Client: Which surface does this nanobody cover on the SD-repeat containing protein B domain-containing protein from unclassified Gemmatimonadota?

Target: MPPPPPESPPTGINYANGIVFEDLDGNGLRDPFAGEMGLEGWTVELWWNGQILASTTTDVDGRYQFLNLGNTTYSLCLGSTGGYNETYPVASMSSVSACGSAGALGYTWTFSGVFQQMFPGVFGEMLP

Starting nanobody: QVQLQESGGGSVQAGGSLRLSCVASGSGGIISQTDWYRQAPGKQRELVAGININGRIGYGDFVKGRFTISRDNAKNTVYLQMDSLKPEDTAVYYCAALAFRLNGPPDDYWGHGTQVTVSS

Predicted complex (target, then binder):
Amino acid sequence: MPPPPPESPPTGINYANGIVFEDLDGNGLRDPFAGEMGLEGWTVELWWNGQILASTTTDVDGRYQFLNLGNTTYSLCLGSTGGYNETYPVASMSSVSACGSAGALGYTWTFSGVFQQMFPGVFGEMLP
Amino acid sequence: QVQLQESGGGSVQAGGSLRLSCVASGSGGIISQTDWYRQAPGKQRELVAGININGRIGYGDFVKGRFTISRDNAKNTVYLQMDSLKPEDTAVYYCAALAFRLNGPPDDYWGHGTQVTVSS
Repeated sequence: MPPPPPESPPTGINYANGIVFEDLDGNGLRDPFAGEMGLEGWTVELWWNGQILASTTTDVDGRYQFLNLGNTTYSLCLGSTGGYNETYPVASMSSVSACGSAGALGYTWTFSGVFQQMFPGVFGEMLP
Repeated sequence: QVQLQESGGGSVQAGGSLRLSCVASGSGGIISQTDWYRQAPGKQRELVAGININGRIGYGDFVKGRFTISRDNAKNTVYLQMDSLKPEDTAVYYCAALAFRLNGPPDDYWGHGTQVTVSS
């Protein structure tokens, strides 16, 4: 008999938006006039129920998006950071959670209700 | 879409104070970061101060403790208190925001600017 298909969450009308930016001075603020531009080609992972549900890469401006999300709990994590240090988010923030890779932080949040909702996922990254 | 309106600019003598306000309006956006920038004639636009959604604050090096950014979430307003003003602070001051929209990618939004003139 074939194995059962993997579990999947309900789909819906919610989405997550985000940006991954280079944080040149490590302050967690984005300043495009100081050269703190979006980081292109970075992998962002959407997690559900302890597994990667989807992944995408950031565009030329460091932007990413996950559409059609249901009313359930998701996590966002960066994939490999290529030797960068994450400066944002920070552990004291609401909705911040540890990611599967050592020392990485991301987000965990829950969609609920009947109206379309959006979760903003911002990541700041700094070369050592 | 997010709209930003600055106010509080004007003329003041050196050593004086001004308080700028930036009121955000518009539907469907979440503001991740609000900033004050300034631009004097012939110079590049530069960051004065910024505050993000989680309350982290940064200042441009030239501020040297003279300016204070703050936020009133109930009024969707970010303030810049400018004390000990110098003639070199003369510039157009712009409010800017990084915002996440319901029907589009996150992007930068800009107010029209407010003039600050500091005379010696």

Consultant: Numbering each chain sequentially, it covers the target loop from Gly26 to Phe33 and strands carrying Asn17, Arg63, Tyr88 and Pro120. Every structure and outcome here is computed, not measured. Replaced residues are the nanobody's, their partners are the target's, and each step is compared with the parent, the best design so far.

Client: Asn52 rests on target Leu29, and Gly104's backbone bonds to Asn17. Verdict on Asn52 to Leu with Gly104 to Glu?

Consultant: Detrimental, by prediction. No reliable pose emerges, so contacts cannot explain why.

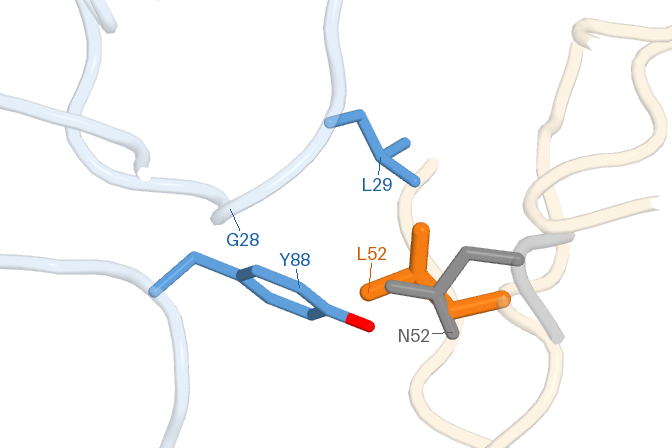
Asn52 to Leu near target Gly28, Leu29 and Tyr88, with old side chain gray, new orange and target blue. These views use one predicted model apiece and draw its polar contacts as dashes; only those that persist from model to model count as bonds in the text.

Client: Arg56 lies against target Tyr88, and Pro105 against Arg63. With Arg56 to Leu and Pro105 to Val, would binding suffer?

Consultant: No, it is predicted to hold steady, so the parent stays. Leu56 adds Gly28 and Leu29 while Val105 only grazes Arg63, perhaps an even trade.

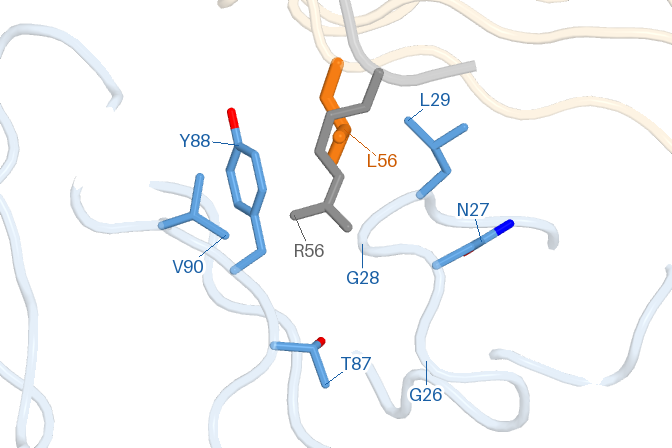
Arg56 to Leu near target Gly28, Leu29 and Tyr88.

Client: Gln33 touches target Leu29 and bonds to Arg30's backbone; Asn54 bonds to Tyr88 and touches Met93. Could Gln33 to Met, Asn54 to Arg and Pro105 to Tyr weaken the interaction?

Consultant: Yes, the predicted loss is large, with no dependable pose. Methionine cannot reproduce glutamine's hydrogen bond, which may contribute.

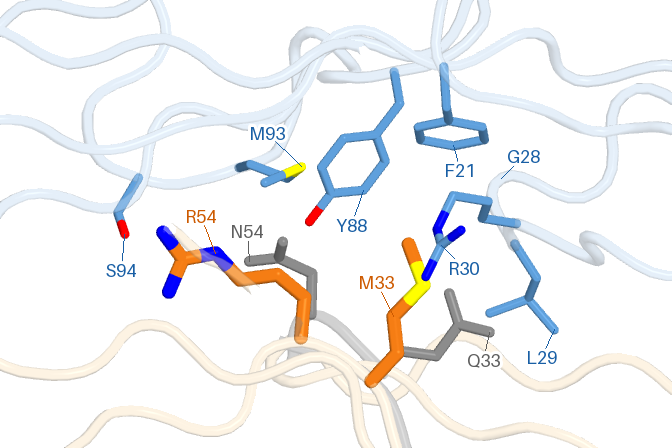
Gln33 to Met and Asn54 to Arg near target Arg30 and Tyr88.

Client: Ser32 brushes target Val122, and Pro105 still meets Arg63. Verdict on Ser32 to His with Pro105 to Leu?

Consultant: Beneficial in the model, and both carry forward. His32 packs against Tyr88 and Val122, and Leu105 against Arg63 and Gln65. Longer side chains probably cover more surface.

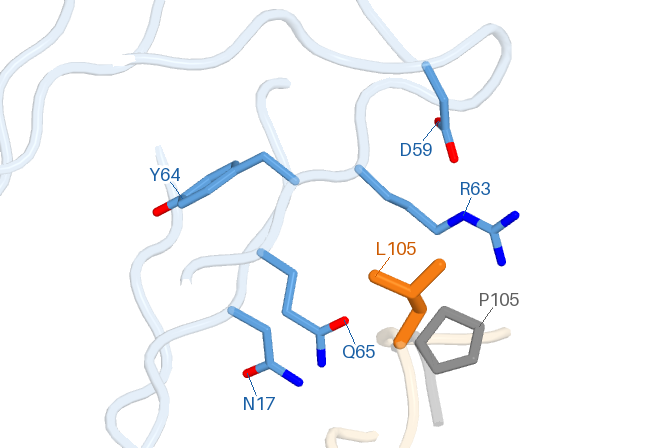
Pro105 to Leu near target Arg63 and Gln65.

Client: Gly58 skims target Asn27 and Leu29, Pro106 sits on Asn17, Gly18 and Arg63, and Asp107 grazes Arg63. With Gly58 to Ser, Pro106 to Asn and Asp107 to Arg, would binding suffer?

Consultant: Yes, predicted binding falls. Ser58 bonds to Asn27 and Asn106 to Gly18's backbone, but Arg107 finds no stable partner. A positive charge near Arg63 may be unwelcome.

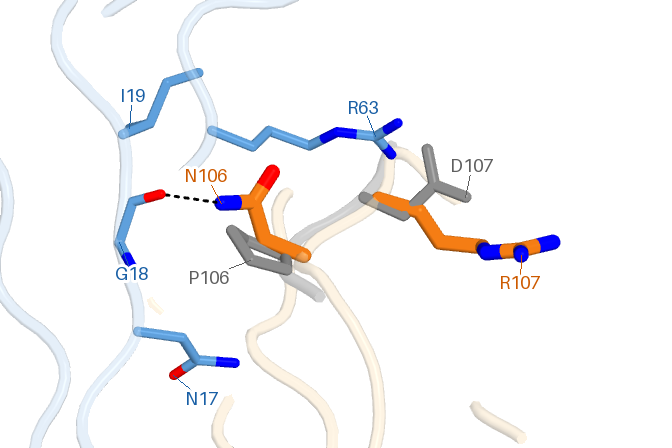
Pro106 to Asn and Asp107 to Arg near target Gly18 and Arg63.

Client: Could Asn54 to Ile, beside target Tyr88 and Met93, and Pro106 to Ile, beside Gly18 and Arg63, weaken the interaction?

Consultant: Unlikely; the model has it strengthening, and this becomes the parent. Ile54 trades a hydrogen bond for packing on Tyr88, plausibly suiting that nonpolar patch. Ile106 reaches Ile19 and, having the amide hydrogen proline lacks, adds a backbone bond to Asn17.

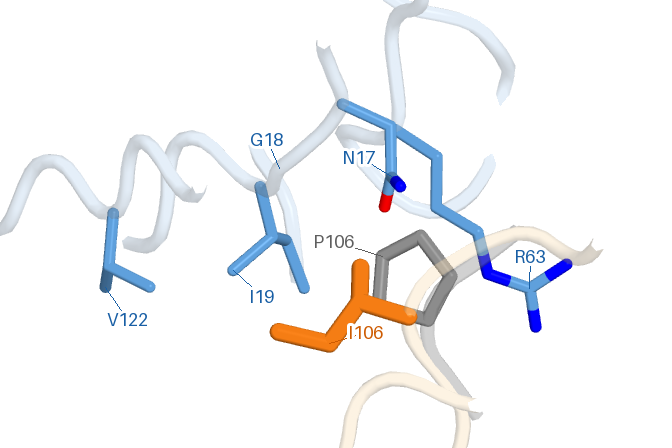
Pro106 to Ile near target Asn17, Ile19 and Arg63.

Client: Gln33 and Leu98 meet target Arg30; Phe100 nestles among Asn17, Gly18, Met118, Pro120 and Val122. Verdict on Gln33 to Tyr, Leu98 to Glu and Phe100 to Trp?

Consultant: Predicted to be severely detrimental, with no trustworthy pose. The larger rings may not fit, though neither is tested alone.

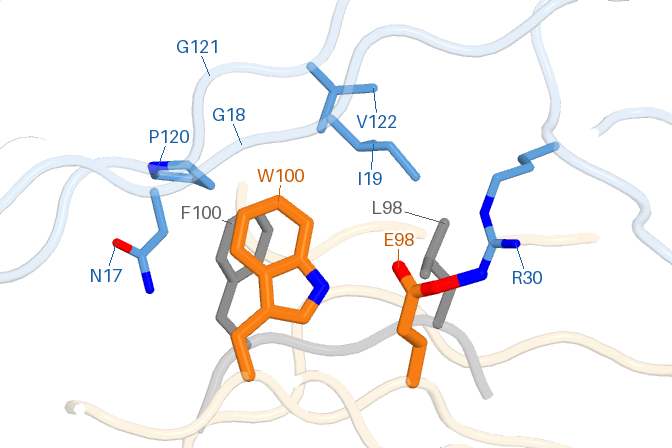
Phe100 to Trp and Leu98 to Glu near target Pro120 and Arg30.

Client: His32 contacts target Tyr88 and Val122, Gln33 holds Arg30's backbone, and Asn103's backbone bonds to Tyr15. With His32 to Ser, Gln33 to Leu and Asn103 to Tyr, would binding suffer?

Consultant: Yes, badly, in the prediction, and the pose is uncertain. Giving up histidine's packing and glutamine's bond could both matter.

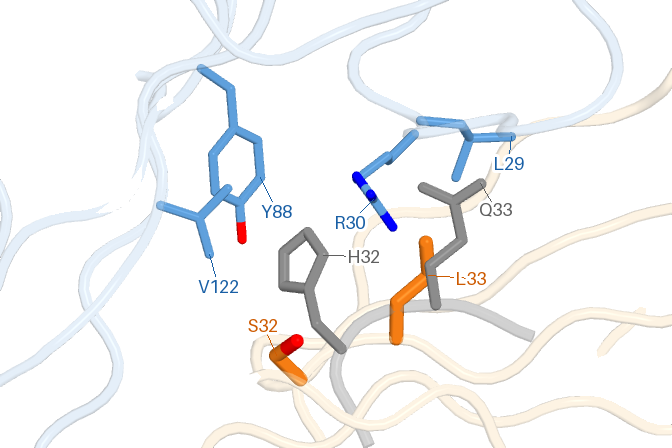
Gln33 to Leu and His32 to Ser near target Arg30 and Val122.

Client: Asn52 now bonds to target Gly28's backbone, and Leu98 leans on Arg30. Could Asn52 to Asp with Leu98 to Tyr weaken the interaction?

Consultant: Yes, a steep drop is expected, without a settled pose. Aspartate cannot donate asparagine's hydrogen bond, and tyrosine may crowd Arg30.

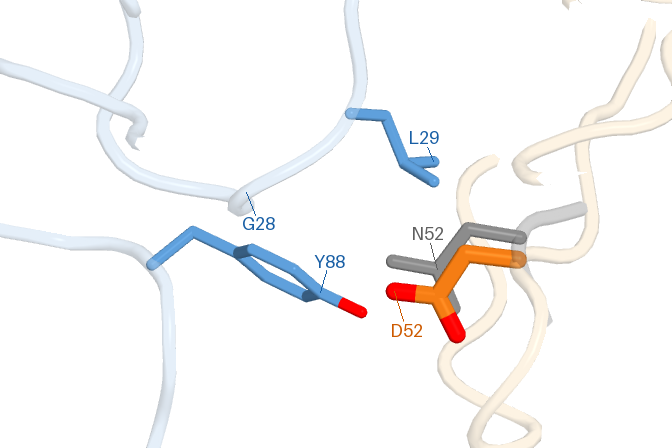
Asn52 to Asp near target Gly28 and Leu29.

Client: Asp35 just reaches target Arg30, alongside Gln33 and Leu98. Verdict on Gln33 to Lys, Asp35 to Phe and Leu98 to Ile?

Consultant: Strongly detrimental as modelled, with no credible pose. Adding positive charge and removing negative charge beside Arg30 is one possible cause.

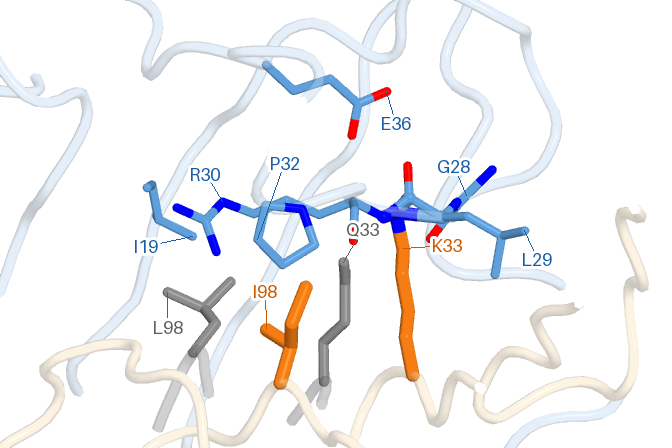
Gln33 to Lys and Leu98 to Ile near target Leu29 and Arg30.

Client: Gly104's backbone bonds to target Asn17; Leu105 covers Asn17, Arg63 and Gln65. With Gly104 to Arg and Leu105 to Ile, would binding suffer?

Consultant: No, it is expected to stay level; the parent remains. Arg104 keeps the bond, which needs no side chain, and Ile105 packs similarly, adding Tyr64.

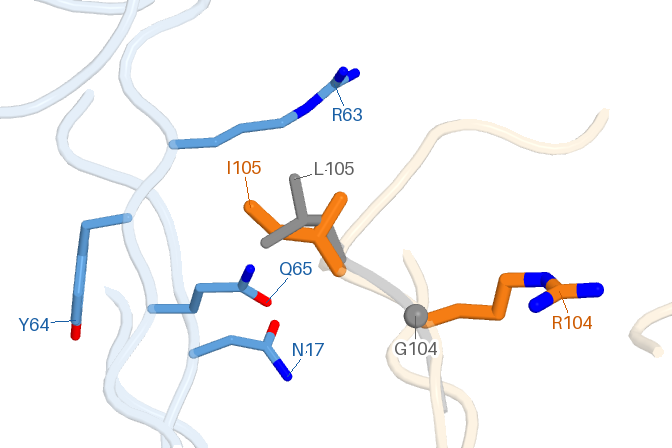
Leu105 to Ile and Gly104 to Arg near target Asn17 and Gln65.

Client: Arg56 now bonds to target Thr87's backbone, while Leu102 hardly meets Tyr15. Could Arg56 to Gly with Leu102 to Asn weaken the interaction?

Consultant: Yes, sharply, by prediction. Gly56 merely skims Leu29. Asn102's backbone bonds to Tyr15, but nanobody Arg101 loses its own bond there. Removing the side chain at 56 may cost useful coverage.

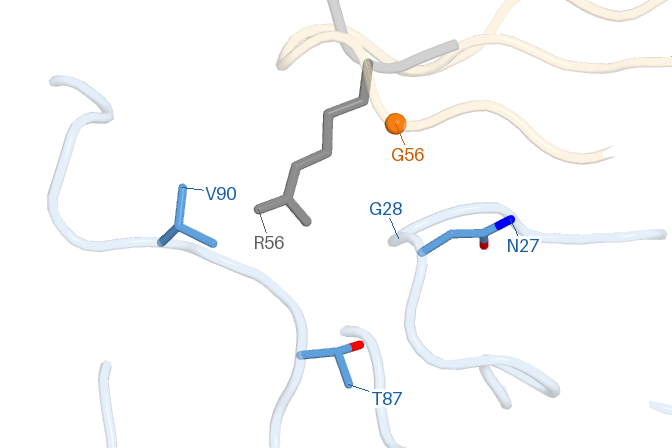
Arg56 to Gly near target Asn27 and Thr87.

Client: Asn103's backbone bonds to target Tyr15, and Ile106's to Asn17 and Arg63. Verdict on Asn103 to Arg with Ile106 to Pro?

Consultant: Neutral in the model, so neither is kept. The Tyr15 and Arg63 bonds survive, and Pro106 packs against Asn17. This hints that Ile54 mattered more than Ile106 earlier.

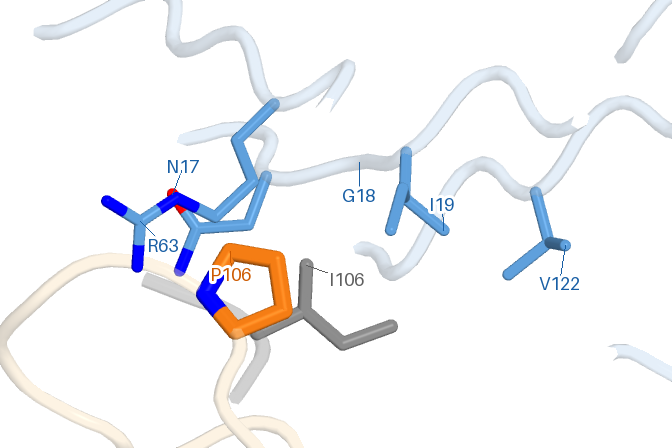
Ile106 to Pro near target Asn17, Gly18 and Arg63.

Client: Asn52 meets target Gly28 and Leu29, Gly58 skims Asn27, and Asn103 holds Tyr15. With Asn52 to Leu, Gly58 to Thr and Asn103 to Arg, would binding suffer?

Consultant: No, predicted binding improves, and all three enter the parent. Leu52 packs on Gly28 and Leu29, Thr58 bonds to Asn27, and Arg103 keeps the backbone bond. A closer fit to the target loop is the likely reason, which casts suspicion on Glu104 in the first step.

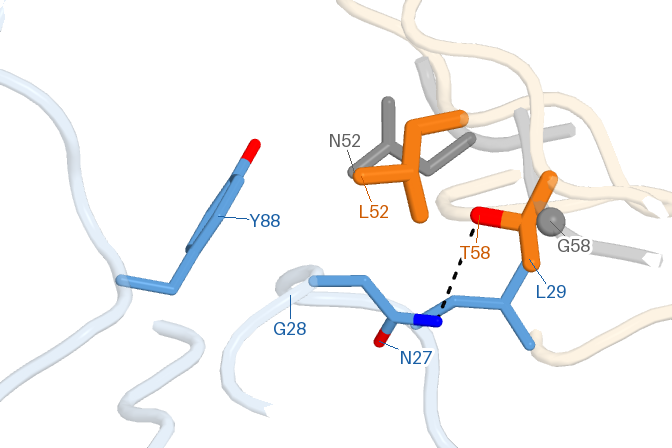
Asn52 to Leu and Gly58 to Thr near target Asn27 and Leu29.

Client: Leu52 covers target Gly28 and Leu29, and Ile53 brushes Tyr88. Could Leu52 to Val with Ile53 to Arg weaken the interaction?

Consultant: Yes, it is modelled as weaker. Val52 retains only Leu29, perhaps being too short, and Arg53 scarcely reaches Pro120.

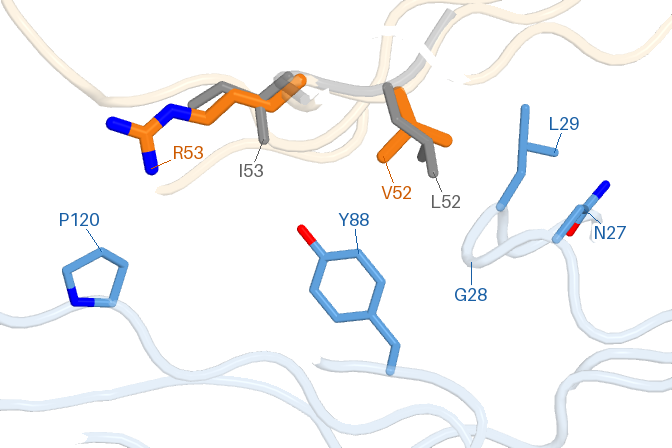
Leu52 to Val and Ile53 to Arg near target Leu29 and Pro120.

Client: Asp35 now grazes target Leu29, Leu52 packs there, and Gly104 bonds to Asn17. Verdict on Asp35 to Tyr, Leu52 to Ile and Gly104 to Pro?

Consultant: Very detrimental, the model says. Ile52 adds Tyr88 and Tyr35 brushes Pro32, but Pro104 loses contact, and backbone bonds from nanobody Arg103 and Ile106 vanish. Proline may distort that stretch.

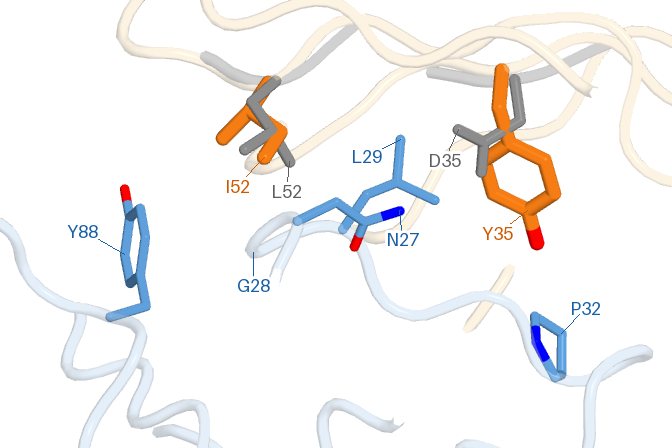
Leu52 to Ile and Asp35 to Tyr near target Leu29 and Pro32.

Client: Leu98 rests on target Arg30, Arg101 skims Tyr15, and Leu105 spans Asn17, Arg63 and Gln65. With Leu98 to Asn, Arg101 to Lys and Leu105 to Tyr, would binding suffer?

Consultant: Yes, a large loss is predicted. Asn98 nearly leaves Arg30, and Lys101 remains marginal. Tyr105 bonds to Gln65 but leaves Asn17, as does nanobody Ile106's backbone bond. Lost packing at both sites may be responsible.

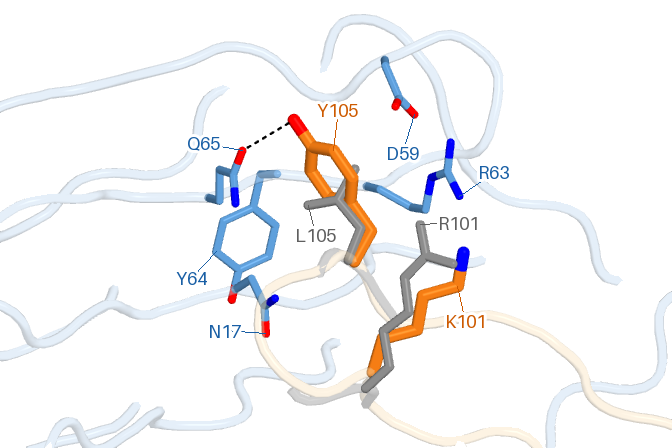
Leu105 to Tyr and Arg101 to Lys near target Asn17 and Gln65.

Client: Which design is best overall?

Consultant: The one carrying His32, Leu52, Ile54, Thr58, Arg103, Leu105 and Ile106. Its modelled interface is confident and ranks far above the start.

Final nanobody: QVQLQESGGGSVQAGGSLRLSCVASGSGGIIHQTDWYRQAPGKQRELVAGILIIGRITYGDFVKGRFTISRDNAKNTVYLQMDSLKPEDTAVYYCAALAFRLRGLIDDYWGHGTQVTVSS

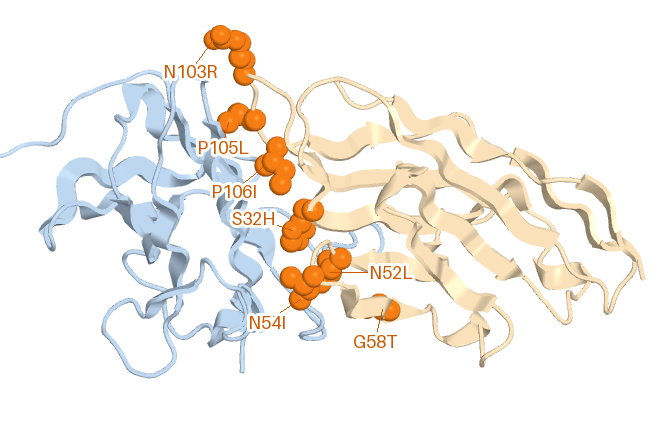
The final complex, target pale blue and nanobody pale orange, with changed side chains as orange spheres.

Client: What does this target want from a binder?

Consultant: The predictions favor aliphatic side chains at nanobody positions 52, 54 and 105, against target Leu29, Tyr88 and Arg63 respectively, with histidine at 32 and threonine at 58. They retain Phe100 against target Pro120 and Val122, backbone bonds from CDR3 to target Tyr15, Asn17 and Arg63, and salt bridges from Asp107 and Asp108 to target Arg63 and Arg30. Framework Tyr37, Arg45, Leu47 and Trp110 cover target Asp31 and Phe33.

They disfavor replacing nanobody Gln33 or Leu98, aromatics at 35 or 105, glycine at 56 and proline at 104. Each accompanied large predicted losses, though always alongside other replacements, so individual blame remains an inference.